The target is a UxaA family hydrolase from Microbacterium sp., possibly a single domain of it: MPTHTREDAIELARAGLILLDPTDNCYVVTRDVNAGSVVDVGGDPWTVAVPLTPGHKIARRTIEPGEIVTKLAVPIGVATVPIARFEHIHLHNLTSQYIPTHERGDVPPESE

The starting design is a 63-residue minibinder: EEEEEEEELFDIIMELAEELKRLLKENGNYEKAFQKVFEKVSKKYSRYYLYFLYIVMMDIYYV

The target's site combines nonpolar residues (Ile18, Leu20, Val28, Leu72) with charged ones (Arg14, Asp21, Arg31, Lys57, Lys71). The binder meets it with its first helix, its third helix and the loop that follows. All structures and outcomes here are computer predictions, with binding judged from a modelled interface rather than measured.

The first variant, N29S, alters a binder loop residue with no steady target contact. The calculation is indifferent to it. Ser29 makes no steady contact either, and the loss of a few contacts elsewhere carries no evident cost.

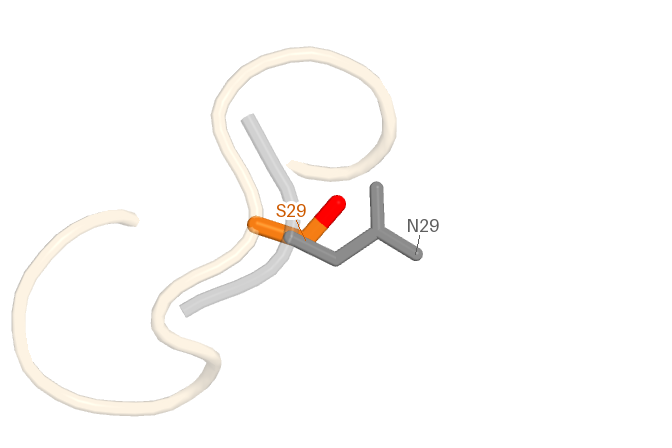
N29S, with no target residue near enough to draw; close-ups show the old side chain in gray, the new in orange and target residues in blue. Throughout, dashed lines are the polar contacts of just the one model drawn; the text counts only contacts that most of the models share.

E7W/I55Q changes two helical positions. Binder Glu7 pairs with target Arg6 and rests on Ile10, while binder Ile55 lies against target Val28 and Thr30 and makes a backbone hydrogen bond to Lys71. The variant scores far below the starting design, and no reliable binding arrangement emerges. Removing the charge or putting a polar amide on a nonpolar patch could each be responsible.

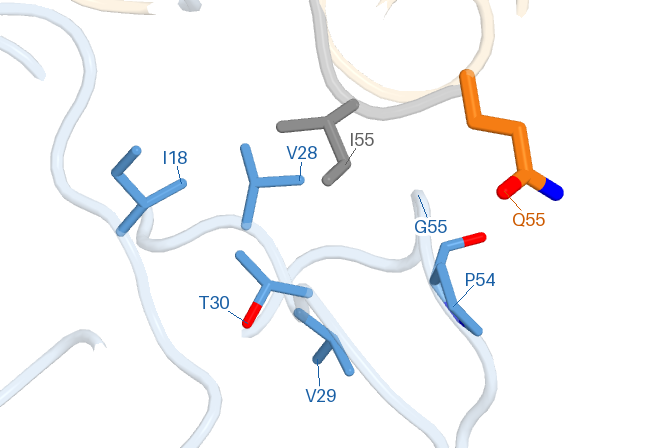
I55Q, overlaid on the earlier pose, near target Val28, Thr30 and Pro54.

F10A trims a first-helix ring that lies against target Ala9, Ile10, Ala13 and Ile18. This is expected to enhance affinity, and the variant becomes the working design. Ala10 only grazes Ala13 and Ile18. Binder Glu7 and Asp11 release target Arg6, while binder Tyr51 gains contact with target Pro54. Perhaps the ring kept the helices from settling into a better position.

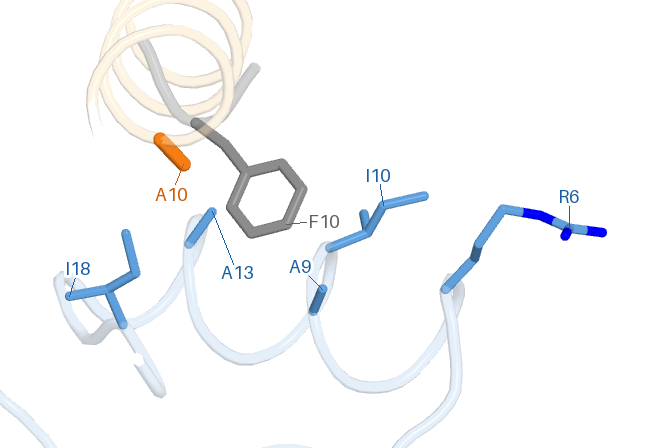
F10A beside target Ala9, Ile10, Ala13 and Ile18.

In M14I/V56Y, the binder gives up Met14, which covers target Ile18 and Leu20, and Val56, which brushes target Leu20, Lys71 and Leu72. The modelled interaction gets much weaker, leaving no dependable pose. Isoleucine may lack methionine's flexible reach, or tyrosine may be too bulky.

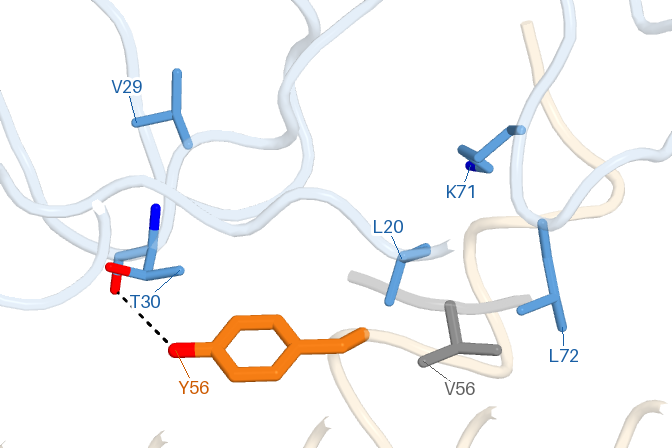
V56Y near target Leu20, Lys71 and Leu72.

I55L swaps the binder residue on target Val28 and Thr30 for its isomer. The calculation strongly disfavors it and cannot place the binder with confidence. Both side chains are nonpolar and equal in size, so the position of the branch probably matters.

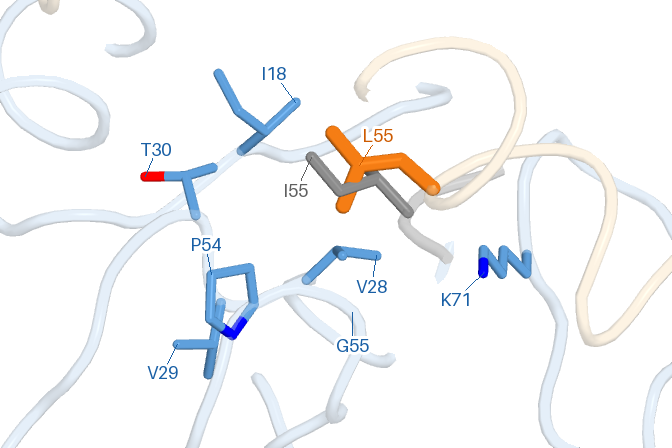
I55L near target Val28, Thr30 and Lys71.

A10D/Y30H replaces binder Ala10, lightly touching target Ala13 and Ile18, and second-helix Tyr30, lightly touching target Val74. The pair is expected to reduce affinity sharply. Asp10 grazes the same residues plus Thr30, His30 has no steady partner, and the binder shifts, losing Glu6's salt bridge to target Arg31. A charge beside nonpolar residues is a plausible cause, although the histidine may contribute.

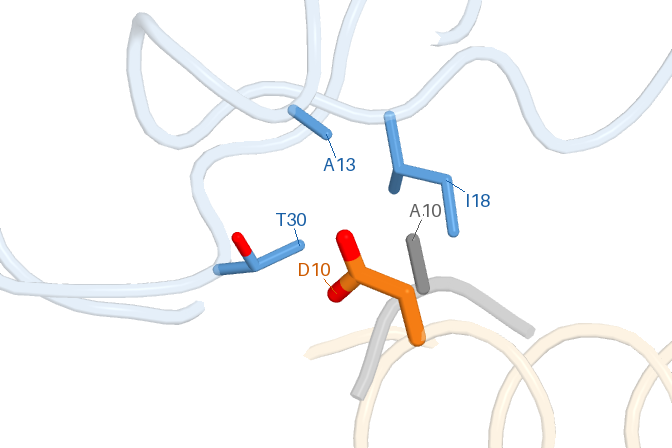
A10D beside target Ala13, Ile18 and Thr30.

Binder Glu6 both lies against target Arg31 and pairs with its charge. With E6Y, the variant scores level with the working design. Tyr6 still leans on Arg31, so contact with the ring may make up for the missing salt bridge.

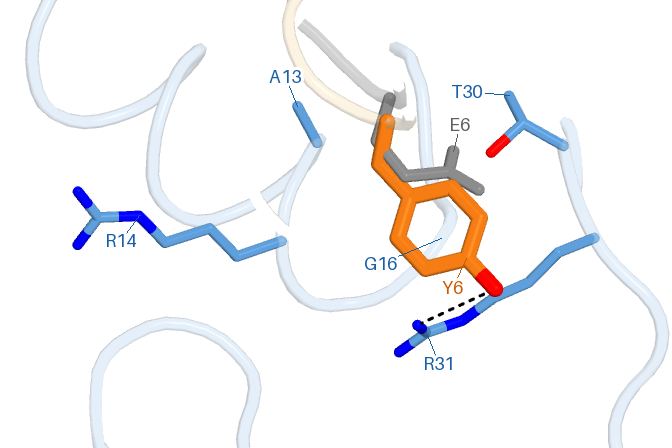
E6Y near target Arg14 and Arg31.

Y61W enlarges an aromatic residue in the binder's terminal loop that has no lasting target contact. Predicted affinity holds steady. Trp61 finds no regular partner either, which probably explains why.

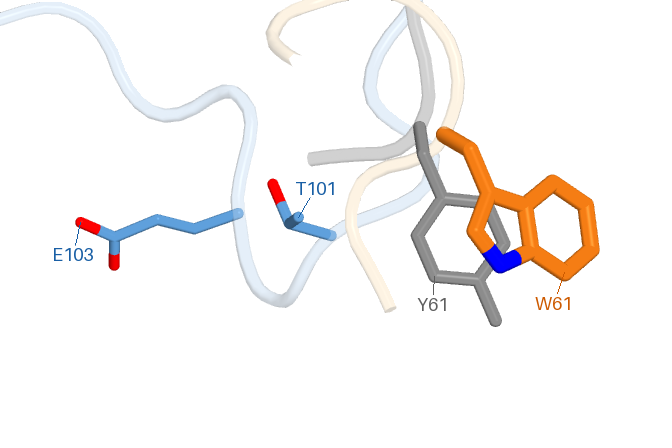
Y61W near target Thr101 and Glu103.

V63L lengthens the binder's end residue, which skims target Ile76 and Ile99. It is expected neither to help nor to hurt. Leu63 skims Val74, Pro75, Ile99 and Thr101, apparently trading one loose fit for another.

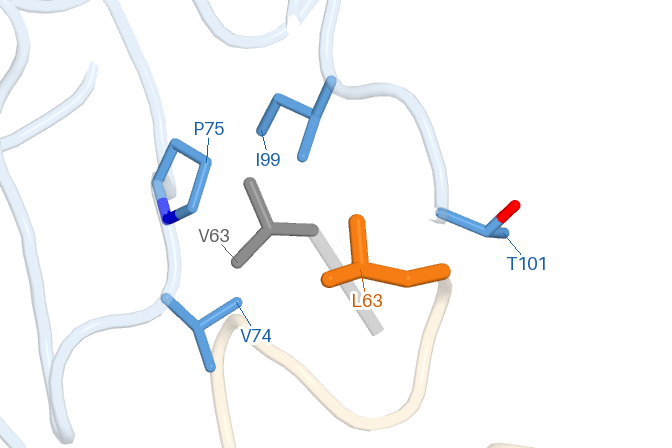
V63L near target Val74, Pro75, Ile99 and Thr101, with the earlier binder overlaid on the new pose.

E6D/V56I shortens the binder acid paired with target Arg31 and enlarges the valine that brushes target Leu20, Lys71 and Leu72. The modelled interaction gets stronger, and both changes join F10A in the working design. Asp6 keeps its packing and salt bridge with Arg31, and Ile56 makes a backbone hydrogen bond to Lys71. Binder Lys21 also gains a hydrogen bond to the backbone of target Leu20. The binder may sit more snugly, but neither change can be credited alone.

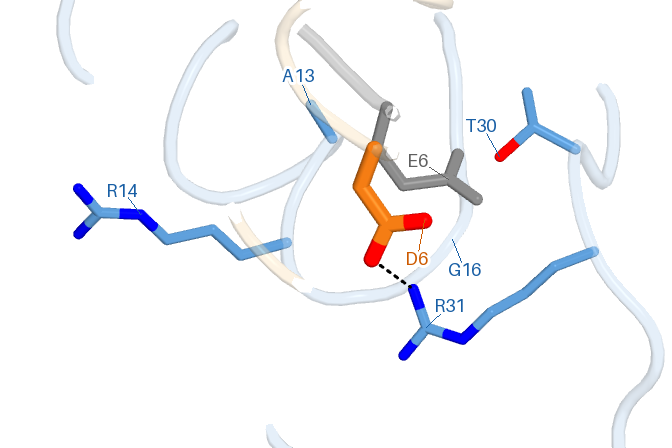
E6D near target Arg14 and Arg31.

I55L is now tried in this background, where binder Ile55 still meets target Val28, Thr30 and Lys71. It scores far below the working design, again without a trustworthy pose. The neighboring Ile56 evidently does not make leucine fit.

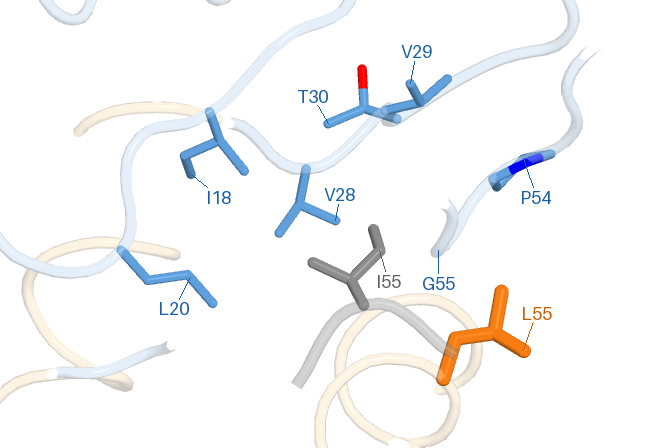
I55L near target Leu20, Val28 and Thr30.

D11M/I55L combines that swap with a change at binder Asp11, which now has no steady target contact. The pair is expected to hurt considerably. In a shifted pose, Met11 reaches target Arg6, but Leu55 only brushes Pro54, and binder Met14 leaves target Leu20. Given its effect alone, I55L is enough to explain the loss.

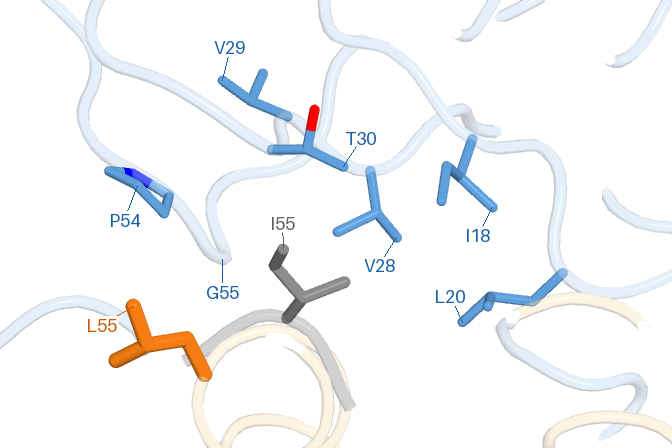
I55L, from the double variant, near target Val28, Thr30 and Pro54.

E31D shortens a second-helix acid that just reaches target Val107. The calculation has no preference. Asp31 loses that contact, and binder Ile56 loses its hydrogen bond to target Lys71, suggesting that neither is essential.

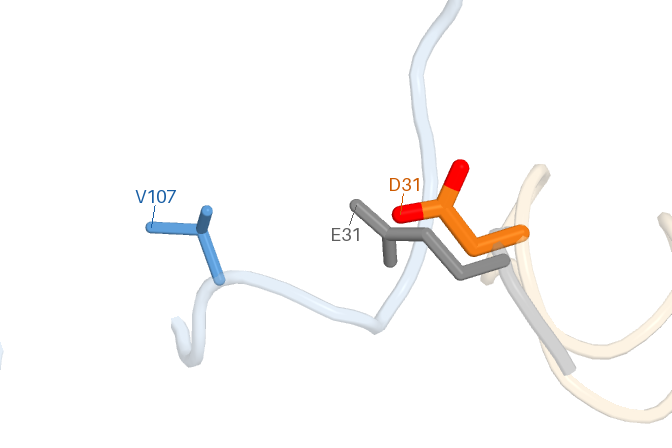
E31D near target Val107.

I13T/Y62P changes binder Ile13, which rests on target Ile18, and Tyr62, a loop residue without a steady partner. Affinity is expected to fall steeply. Thr13 still meets Ile18 and Pro62 stays unengaged, but binder Lys21, Tyr51 and Ile56 all lose contacts. Either threonine's polarity or proline's rigidity could be the cause.

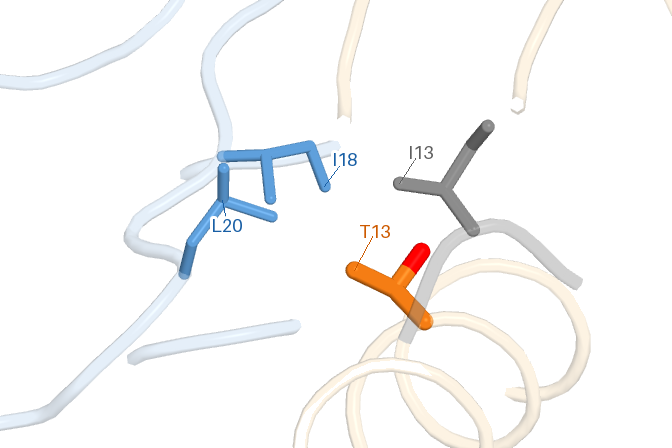
I13T beside target Ile18 and Leu20.

A10V adds bulk where the binder's alanine grazes target Ala13 and Ile18. The calculation disfavors it by a wide margin. Val10 presses on target Ala9 and Ile10, and the binder shifts: its Glu7 loses a salt bridge with target Arg14, and its Ile55 leaves target Val28. Phenylalanine held a pose here earlier, so valine's branching next to the helix backbone may matter more than size alone.

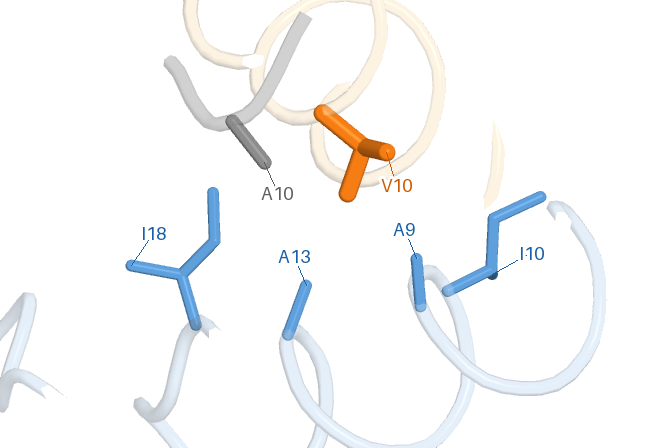
A10V beside target Ala9, Ile10, Ala13 and Ile18.

Y62P by itself replaces only the binder's unengaged loop tyrosine. The modelled interaction gets far weaker. Pro62 makes no steady contact, yet the pose moves, pulling binder Met14 off target Leu20 and Ile55 off Val28 and Thr30. Proline may distort the loop. It could also account for the result with I13T/Y62P, leaving the threonine's effect unknown.

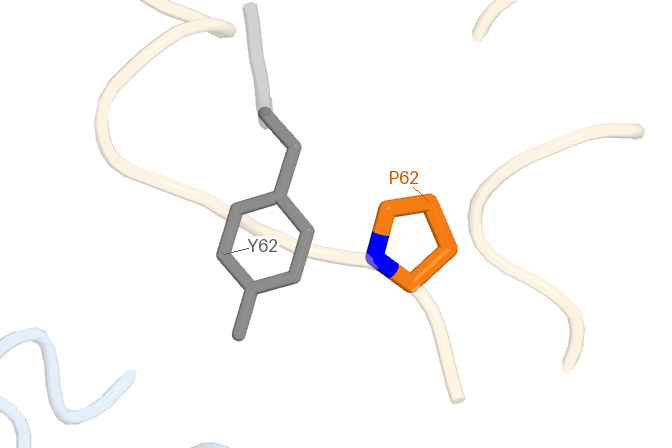
Y62P, with the earlier binder overlaid on the new pose and no target residue near enough to draw.

M57L alters a third-helix residue that makes no regular contact with the target. It is expected to reduce affinity greatly. Leu57 brushes target Leu20 and Lys71, while the binder moves and its Ile55 leaves target Val28 and Thr30. The light new contacts hardly explain this; altered packing within the binder is one possibility.

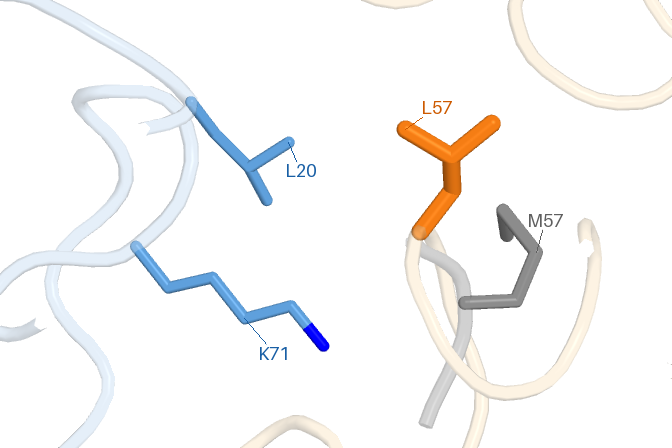
M57L near target Leu20 and Lys71, with the earlier binder overlaid on the new pose.

D11M/Y61I changes two binder residues that lack steady partners, one in the first helix and one in the terminal loop. The variant scores far below the working design. Met11 grazes target Arg6, Ile61 remains unengaged, and a shift separates binder Ile55 from target Val28 and Tyr51 from Pro54. The contacts do not reveal which change is responsible.

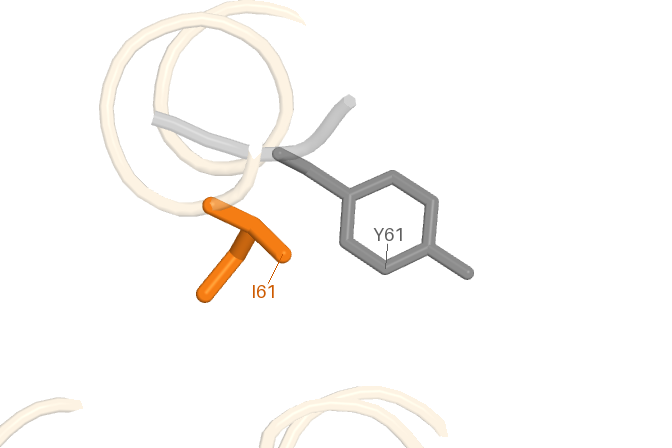
Y61I, with no target residue near enough to draw.

The best design overall carries E6D/F10A/V56I. It scores far above the starting design, and its interface is predicted with confidence: EEEEEDEELADIIMELAEELKRLLKENGNYEKAFQKVFEKVSKKYSRYYLYFLYIIMMDIYYV

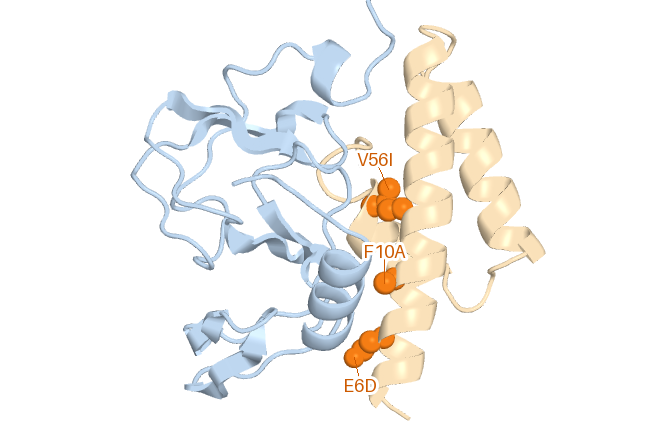
The final complex, with the target in pale blue, the binder in pale orange and the changed side chains as orange spheres.

For this target, the predictions favor a nonpolar center with closely matched shapes. Binder Ile55 on target Val28 and Thr30 is the clearest preference, since even leucine is strongly disfavored. Binder Ile13 and Met14 cover target Ile18, with Met14 also reaching Leu20. Binder Leu20 and Ile60 meet target Leu72, and Tyr51 meets Pro54. Alanine is preferred at binder position 10, and Ile56 is favored together with Asp6.

Polar contacts surround this center. Binder residues 55, 56 and 58 make backbone hydrogen bonds to target Lys71. Binder Asp59 pairs with target Lys57 and Lys71, Glu7 with Arg14, Lys21 with Asp21, and Asp6 with Arg31, although tyrosine at position 6 does about as well as glutamate. Most of these pairings are never tested individually.

The calculation tolerates the single changes tried at binder positions 29, 31, 61 and 63. It argues against valine at 10, leucine at 55 or 57, and proline at 62. Positions 57 and 62 show that a residue can matter to the predicted fit without steadily touching the target.